Researcher: The target is a Sce7726 family protein from Curtobacterium: MAACCPDASEDAHSRDRDRVRMTAIAPSMAASERSAGTTDADLRAALLSQLARARRQQYIVEEMGIAGEARVDVALIGDHLHGFEIKSERDSLRRLPTQVEVYSRVFDYVTLVVDTRHLDGARRIIPDWWGVTEARTTRSGMRLVRRSQARRNRTLDPWYLTSLLWRDEALEVLALLGSDRGMRSKNGTQLRRALVEQASTNALRDAVRSRLQLRRDWRPAAQ

The starting binder is a nanobody: QWQLVESGGGLVQAGGSLRLSCTASGFTNPPPLMGWYRQTAGNEREWVAFITSKGLPIYADSVKGRFTISRDNAKNTVYLQMNSLKPEDTAVYYCAAFQRRLSGGPSVLLVYWGQGTPVTVSS

This is the structural model for those sequences.
């Protein structure tokens, strides 16, 4: 079922011939998995297995940082930016209001993947346009059940969108807009301000998505 | 260099069984998630079953109760035991493995595909 993936994009198999060394596994998840807290790892595995698409290349990025203020569990980068937040049985909902504020400024769609015990509490916190997928534990494993489909975000924030670009990418977008003269000497804040001034929110979203799709390797969070 | 080598497909009568296998080689670490998709002519590939490196199986509703996925980490091999086969299970079955690209930052998840093994279930 494609409940958590409203935009059908082909997976990466059509163009991805390169092996990649195992990357940094999120340290906090590794420790949790070893201590028999399998619900977090199980939800992630179930989500990832449903996101793979045979028809087109898509980037699936884990632990993507946003503006230095939050880190989304999974981002699907294709024709749209789709964030996925996981709330397993053992998670608390205390960070969820902050995550709502931050994710809602940058993603075209957001879906919460939530254990049954947190479903009602989470629905009181998230906006109506977020999708909700319930995780149910069964004797044979785990099942994801779509409760509501994500809808298009109407609250994108152009300043937050610019935070997704690396400095060199910001310069490249300004060049595409014909607005890069004298910008190589500017700091990151000045570049981001210029982007917000020179592009509509929709143009900025499109430019950001295009740049993210061109990345081969992702740099560490802001230095 | 990584490879996914599938085997076990073939022709079987309805109600019969087949066991597919997929061996992953050339990966520095065992893939955290391996499993199977299937594809019929003129249609998109559909998800069938996946299993984590710790052995948690995840099944599509259409095969739950009839198919069993298992994993031997020592051999880096995933098995799909397909019982009570129906003509609707006729498809090319593709092994898939997920791996992470090393970058020093957020991980990019890559999906690798095998060449496929055909399964035909006759009535």
């Amino acid at each position: 079922m494609a409940a958590c993936c409203p935009d059908a994009s082909e997976d990466a198999h059509s163009r991805d011939r390169d092996r990649v060394r195992m990357t940094a596994i999120a340290p906090s998840m590794a420790a949790s998995e070893r201590s028999a807290g399998t619900t977090d790892a199980d939800l992630r595995a179930a989500l990832l297995s449903q996101l793979a698409r045979a028809r087109r290349q898509q980037y699936i990025v884990e632990e993507m940082g946003i503006a230095g203020e939050a880190r989304v569990d999974v981002a699907l980068i294709g024709d749209h930016l789709h964030g996925f937040e996981i709330k397993s049985e053992r998670d608390s909902l205390r960070r969820l209001p902050t995550q709502v504020e931050v994710y809602s400024r940058v993603f075209d769609y957001v879906t919460l993947v939530v254990d049954t015990r947190h479903l009602d509490g989470a629905r009181r916190i998230i906006p109506d346009w977020w999708g909700v997928t319930e995780a149910r534990t069964t004797r044979s494993g785990m099942r994801l059940v779509r409760r509501s489909q994500a809808r298009r975000n109407r609250t994108l924030d152009p300043w937050y969108l610019t935070s997704l670009l690396w400095r060199d990418e910001a310069l490249e977008v300004l060049a595409l807009l014909g607005s890069d003269r004298g910008m190589r000497s500017k700091n990151g804040t000045q570049l981001r301000r210029a982007l917000v001034e020179q592009a509509s929110t929709n143009a900025l979203r499109d430019a950001v998505r295009s740049r993210l799709q061109l990345r081969r390797d992702w740099r560490p969070a802001a230095q | 260099q990584w490879q996914l080598v599938e085997s076990g497909g073939g022709l079987v009568q309805a109600g019969g069984s087949l066991r597919l296998s997929c061996t992953a080689s050339g990966f520095t670490n065992p893939p955290p998630l391996m499993g199977w998709y299937r594809q019929t002519a003129g249609n998109e590939r559909e998800w069938v079953a996946f299993i984590t490196s710790k052995g948690l199986p995840i099944y599509a509703d259409s095969v739950k109760g009839r198919f069993t996925i298992s994993r031997d980490n020592a051999k880096n091999t995933v098995y799909l035991q397909m019982n009570s086969l129906k003509p609707e299970d006729t498809a090319v079955y593709y092994c898939a493995a997920f791996q992470r690209r090393l970058s020093g930052g957020p991980s990019v998840l890559l999906v690798y595909w095998g060449q496929g093994t055909p399964v035909t279930v006759s009535s």

With each chain numbered sequentially, rather than by an antibody scheme, how does it sit?

Modeller: The structures and outcomes I describe are all computed predictions, not measurements. The binder's CDR3 loop runs along a target strand, with Ser107 and Leu109 making backbone hydrogen bonds to target Glu62 and Ile60, and it also reaches target Arg216 to Trp218. CDR1, CDR2 and framework Tyr37 meet the target helix spanning Asp42 to Ala52.

Researcher: The first trial is Leu56→Lys + Phe98→Leu + Ser103→Val. Leu56 in CDR2 touches target Asp42. In CDR3, Phe98 rests on target Ala52, while Ser103 touches target Asp217 and hydrogen-bonds to the Trp218 backbone. How would these substitutions change predicted engagement?

Modeller: They leave it about unchanged in the prediction, so the start remains the parent, our running best. Lys56 forms a salt bridge with target Asp42 and Leu98 adds target Leu48, but Val103 loses the hydrogen bond as the pose shifts. Gains and losses may cancel.

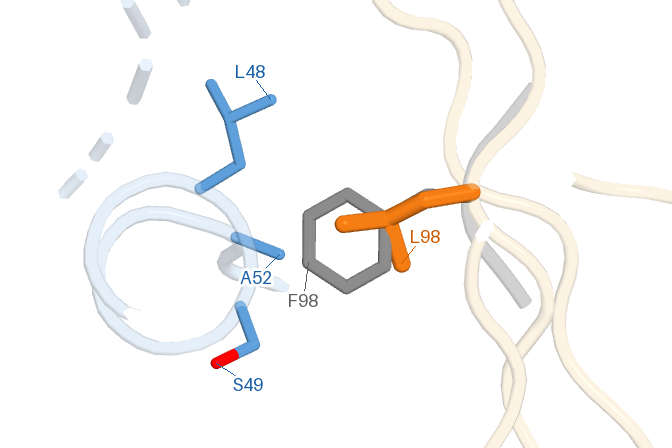
Phe98→Leu beside target Leu48, Ser49 and Ala52, with the old side chain gray, the new one orange and target residues blue. Each close-up shows one of several predicted models, with close polar atoms joined by dashes; only those that persist from model to model count as bonds in the text.

Researcher: Is Ser103→Val alone, at that same contact with target Asp217 and Trp218, a help, a hindrance or neither?

Modeller: A large predicted hindrance, with no reliable placement of the binder. Valine lacks serine's hydroxyl, which may matter here, but the first trial tolerates it, so its effect seems to depend on the accompanying residues.

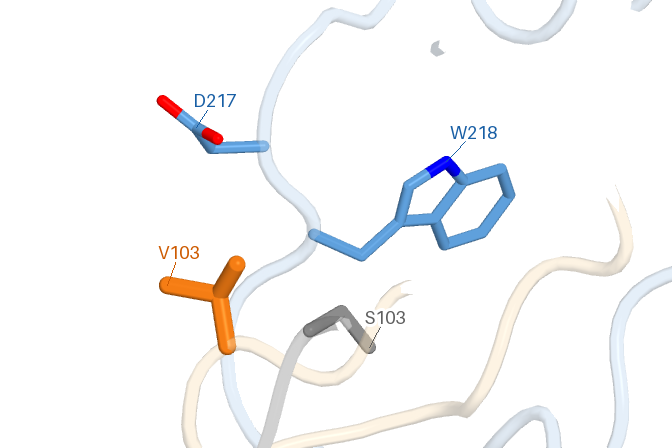
Ser103→Val beside target Asp217 and Trp218.

Researcher: In CDR3, Arg101 hydrogen-bonds to the backbone of target Arg216, Gly104 grazes target Trp218 and Pro220, and Val108 lies against target Tyr59 and Trp218. Should Arg101→Lys + Gly104→Lys + Val108→Ile be avoided?

Modeller: Not necessarily; it is predicted to be neutral, and the parent stays. Lys101 keeps the bond and adds a salt bridge to target Asp217, Lys104 meets target Pro220, and Ile108 keeps valine's partners. Binder Ser103 slips off Asp217, perhaps offsetting the additions.

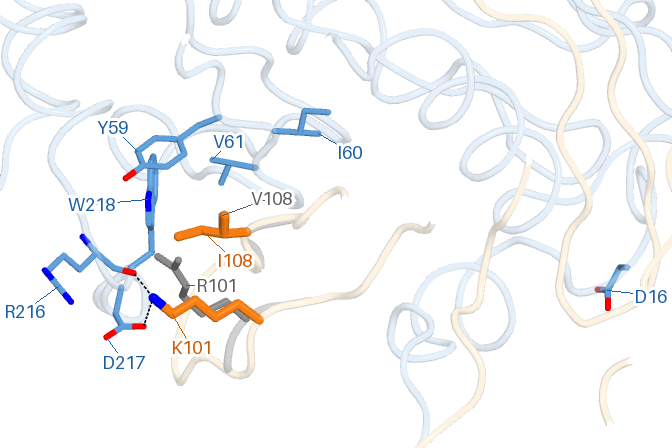
Val108→Ile and Arg101→Lys with target Tyr59, Arg216, Asp217 and Trp218.

Researcher: Leu33 in CDR1 sits against target Leu48 and Ser49, Arg100 pairs with target Glu62, and Arg101 bonds to target Arg216. Does Leu33→Thr + Arg100→Trp + Arg101→Phe push expected affinity up or down?

Modeller: Far down, by prediction, and the binding arrangement becomes uncertain. Aromatic rings cannot reproduce the arginines' charged interactions, and threonine offers less hydrophobic surface, but I cannot separate their effects.

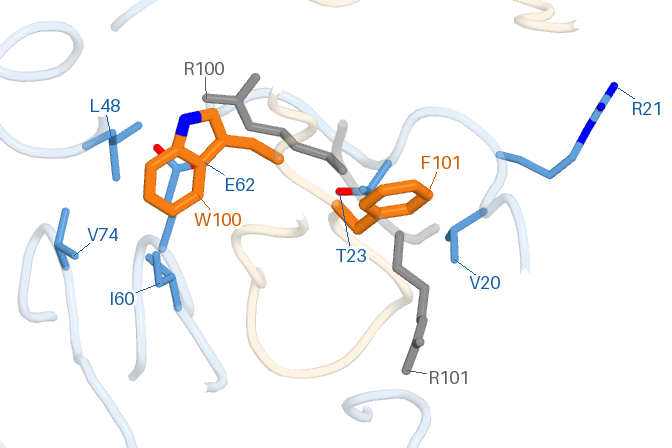
Arg100→Trp and Arg101→Phe, laid onto the parent's pose, near target Leu48, Ile60 and Glu62.

Researcher: Leu102 in CDR3 has no consistent target contact. Does Leu102→Pro reduce the modelled hold?

Modeller: Yes, the modelled hold is reduced. Proline has no steady contact either, but neighbouring Ser103 loses its contact with target Asp217 and its bond to Trp218. Proline's constrained backbone probably reshapes the loop.

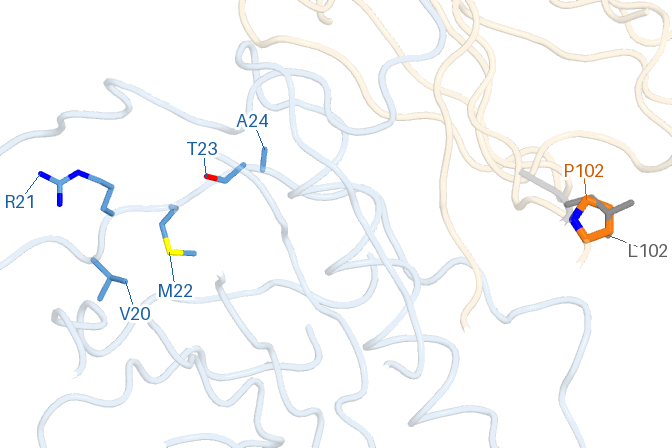
Leu102→Pro with target Val20 through Ala24.

Researcher: Binder Arg100 and Ser107 both engage target Glu62, by salt bridge and backbone bond respectively, and Ser103 bonds to target Trp218. How would Arg100→Met + Ser103→Trp + Ser107→Val change engagement?

Modeller: It greatly weakens predicted engagement, leaving no trustworthy pose. Losing the charge at 100 or adding bulk at 103 could contribute, though neither is isolated.

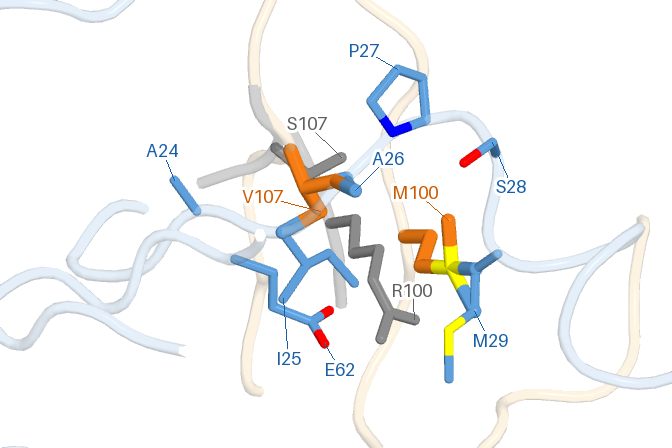
Arg100→Met and Ser107→Val with target Ala24 through Met29 and Glu62.

Researcher: What is your verdict on Ser103→His, replacing the small side chain against target Asp217 and Trp218?

Modeller: A major hindrance to predicted binding, with no dependable contacts to read. Histidine can form hydrogen bonds, so polarity alone seems insufficient; its ring may fit this parent poorly.

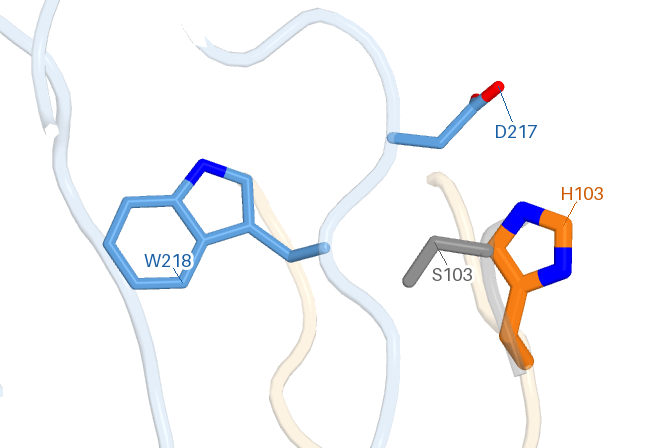
Ser103→His beside target Asp217 and Trp218.

Researcher: Phe50 in CDR2 only brushes target Ser49. Should Phe50→Trp be avoided?

Modeller: Yes, predicted binding drops sharply, and the binder finds no convincing position. A light contact need not mean spare room, and the larger ring may crowd the helix or the binder's own residues.

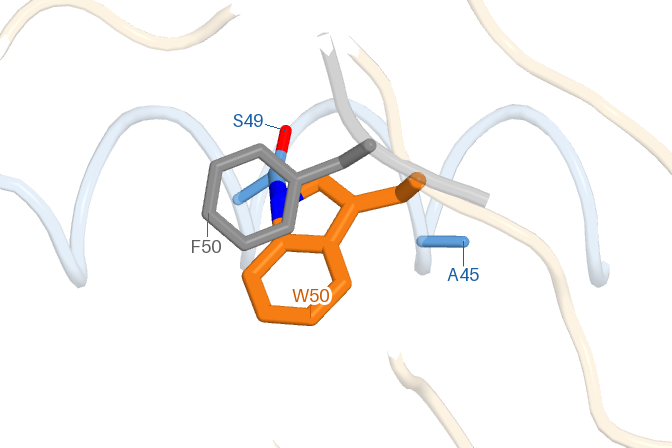
Phe50→Trp near target Ala45 and Ser49.

Researcher: Ile58 in CDR2 rests on target Ala45 and Ala46, and Ser103 still meets target Asp217 and Trp218. Does Ile58→Phe + Ser103→Val push affinity up or down?

Modeller: Predicted affinity goes far up, and this becomes the parent. In a shifted pose, Phe58 covers target Ala46 and Ser49, while Val103 nestles against target Asp217 and Trp218, although binder Pro106 and Val108 lose some packing. Since valine alone fares badly, Phe58 makes the difference. Its flat ring probably suits the helix's small side chains and may favor a pose that accommodates valine.

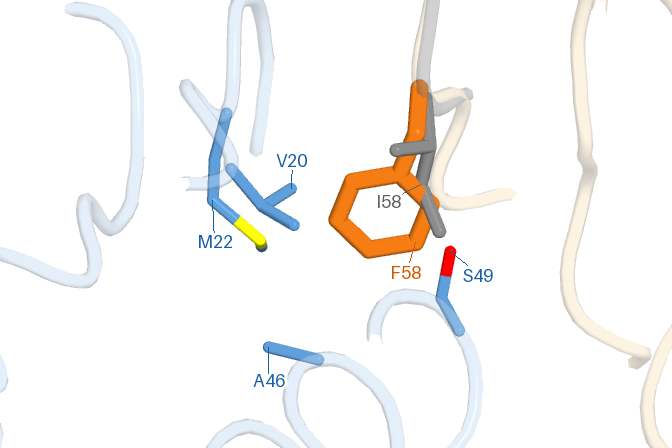
Ile58→Phe near target Ala46 and Ser49, with the old binder laid onto the new pose.

Researcher: In this parent, Leu56 has no steady partner and CDR3's Pro106 skims target Val61 through Met64. Does Leu56→Lys + Pro106→Gly loosen the hold?

Modeller: Yes, the expected hold is much weaker, and the pose is unresolved. Lys56 is tolerated in the first trial, so I suspect glycine makes the loop too flexible, but the background differs too.

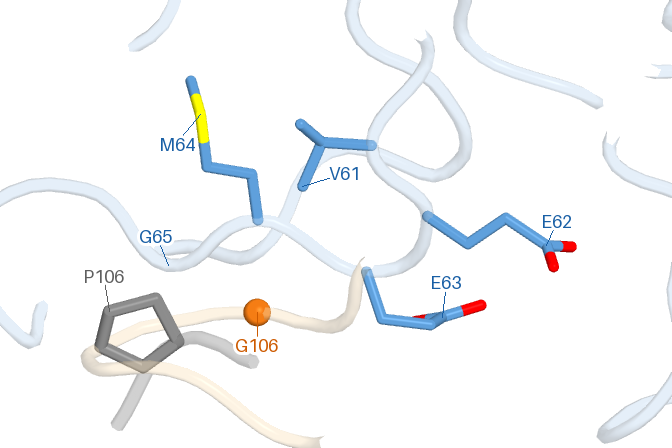
Pro106→Gly alongside target Val61 through Gly65.

Researcher: How would Pro106→Arg + Leu109→Gln change engagement? Along with that proline, it replaces a leucine packed against target Leu48 and Ile60.

Modeller: Computed engagement weakens greatly, and no clear docking emerges. Polar glutamine probably suits that hydrophobic patch poorly, and the loop may again miss proline's stiffness.

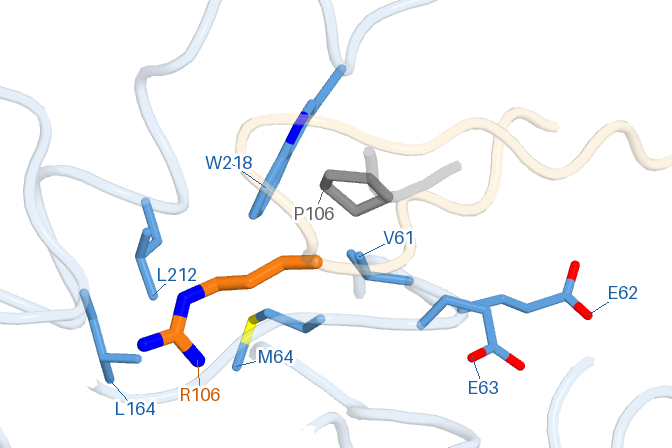
Pro106→Arg, laid onto the parent's pose, near target Glu63, Met64 and Trp218.

Researcher: Val111 in CDR3 just reaches target Pro220. Is Val111→Ala a help, a hindrance or neither?

Modeller: A predicted help, and it is carried forward into the parent. The pose shifts and Ala111 settles against target Cys4. The smaller side chain may let the target's N-terminal segment approach.

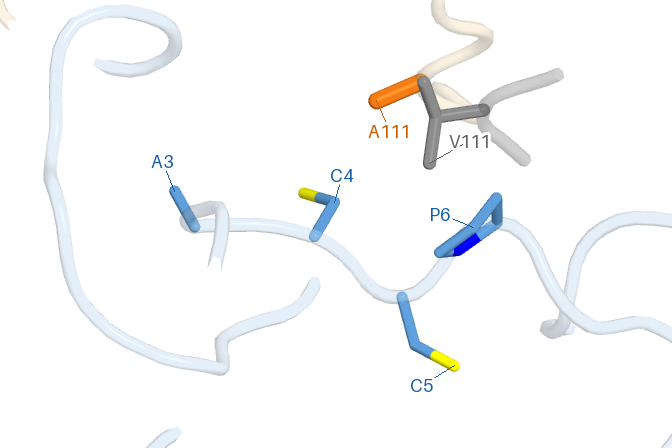
Val111→Ala beside target Ala3, Cys4, Cys5 and Pro6.

Researcher: In CDR3, Val103 contacts target Asp217 and Trp218, and Tyr112 leans on target Pro220. Should Val103→Pro + Tyr112→Trp be avoided?

Modeller: Yes, modelled binding falls steeply. Pro103 has no lasting contact, and Trp112 only grazes target Cys4. Binder Arg101 gains a salt bridge to target Asp217 but loses its bonds to the Asp217 and Arg219 backbone. Either substitution could be displacing the loop.

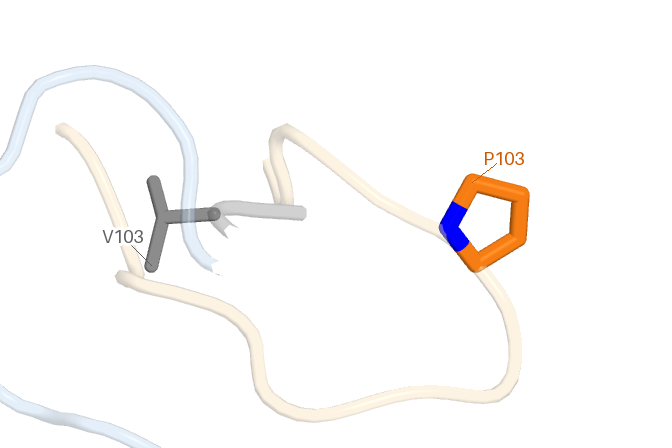
Val103→Pro, with the old binder laid onto the new pose and no target residue close enough to draw.

Researcher: In CDR2, Thr52 touches target Ala45 and Lys54 forms a salt bridge with target Asp42, while Phe98 rests on target Ala52. Which way does Thr52→Ser + Lys54→Arg + Phe98→Leu push affinity?

Modeller: Up, in the prediction, giving a new parent. Arg54 keeps the salt bridge, and Ser52 and Leu98 touch their partners only lightly. Binder Phe58 gains target Ala45, while Phe50 loses target Arg53. The smaller residues may let Phe58 settle onto the helix, but the credit belongs to the set.

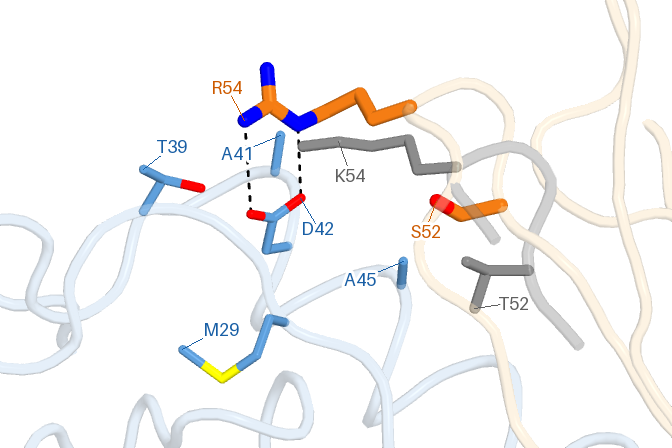
Lys54→Arg and Thr52→Ser near target Ala41, Asp42 and Ala45.

Researcher: Arg54 now pairs with target Asp42, and Val108 lies against target Trp218. Does Arg54→His + Val108→Lys reduce the hold?

Modeller: Yes, the predicted hold is reduced. In a different pose, His54 touches target Ala41 and hydrogen-bonds to Asp42, while Lys108 lies on target Tyr59. Losing the charge pair, the tryptophan contact or both may be responsible.

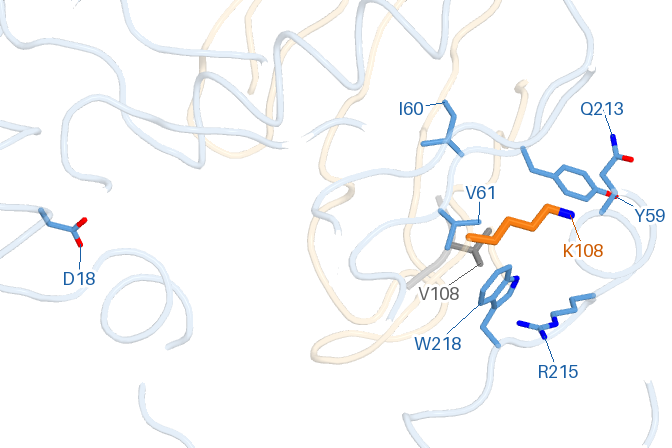
Val108→Lys with target Tyr59, Ile60, Val61 and Trp218.

Researcher: In CDR3, Gln99 lacks a regular partner and Leu110 touches target Pro6. How would Gln99→Tyr + Leu110→Trp change engagement?

Modeller: It weakens modelled engagement. Tyr99 brushes target Met22, Trp110 spreads over target Pro6, Asp7, Ala8, Asp11 and Arg216, and binder Pro106 gains packing too. However, Arg101 loses its bonds to the target backbone and Val103 leaves target Asp217, so the extra surface seems to cost more useful interactions.

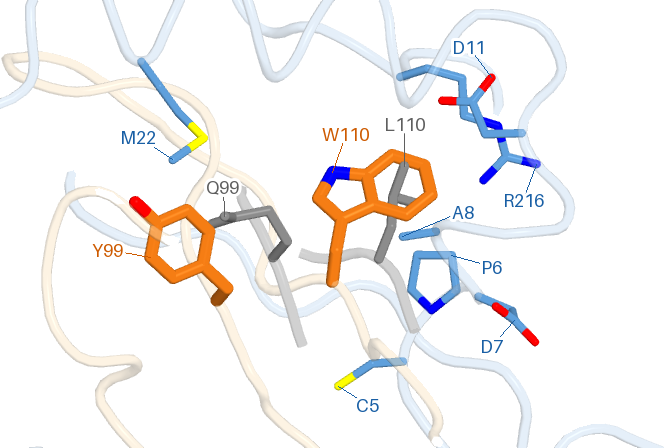
Leu110→Trp and Gln99→Tyr with target Pro6, Asp7, Ala8, Asp11, Met22 and Arg216.

Researcher: Ser107 pairs backbone to backbone with target Glu62. What is your verdict on Ser107→Lys?

Modeller: Neither help nor hindrance is predicted, so the parent stays. The bond survives a shift in pose, presumably because it needs no particular side chain, and no salt bridge appears.

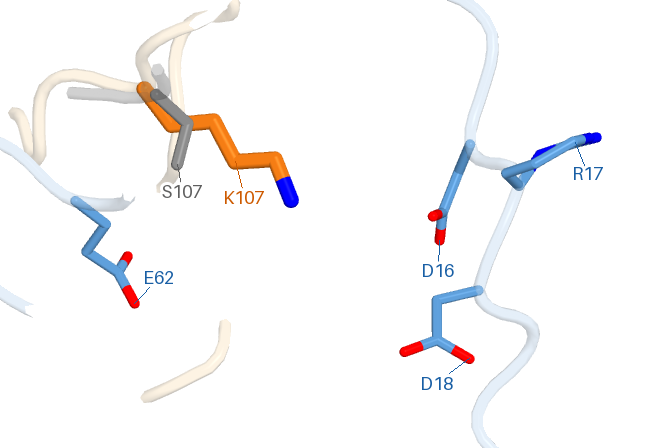
Ser107→Lys with target Asp16, Arg17, Asp18 and Glu62.

Researcher: Which design is best overall?

Modeller: The one carrying Thr52→Ser + Lys54→Arg + Ile58→Phe + Phe98→Leu + Ser103→Val + Val111→Ala. It is predicted to be far better than the start, with a confidently modelled interface.

Its sequence is: QWQLVESGGGLVQAGGSLRLSCTASGFTNPPPLMGWYRQTAGNEREWVAFISSRGLPFYADSVKGRFTISRDNAKNTVYLQMNSLKPEDTAVYYCAALQRRLVGGPSVLLAYWGQGTPVTVSS

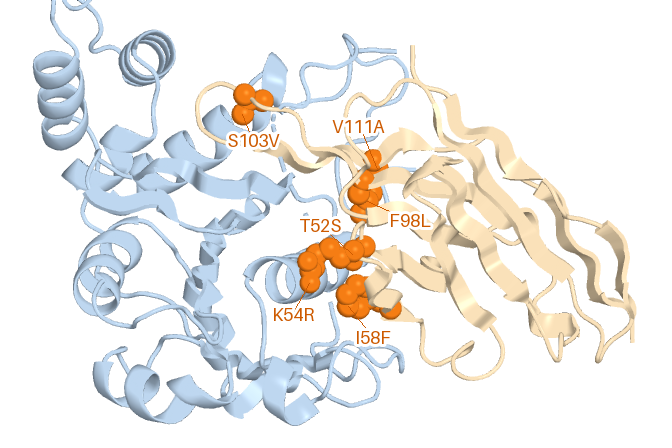
The final complex, with the target pale blue, the binder pale orange and side chains that differ from the start as orange spheres.

Researcher: What does this target want from a binder?

Modeller: Along the target helix, the predictions favor hydrophobic cover from binder Phe58, Leu33 and Phe50, with a positive residue at 54 facing target Asp42. At the target strand, they favor backbone pairing through binder 107 and 109, leucine against target Leu48 and Ile60, and Arg100 opposite target Glu62. Around target Asp217 to Arg219, they favor Arg101's hydrogen bonds and a small residue at 103, with valine doing well alongside Phe58. Alanine suits 111, where the final design bonds to the backbone of target Pro6 and Ala8.

They disfavor tryptophan at 50, proline at 102 and histidine at 103. Less certainly, because those substitutions come in groups, they disfavor replacing Arg100, Pro106 or Leu109, and adding CDR3 bulk at the expense of the loop's existing hydrogen bonds.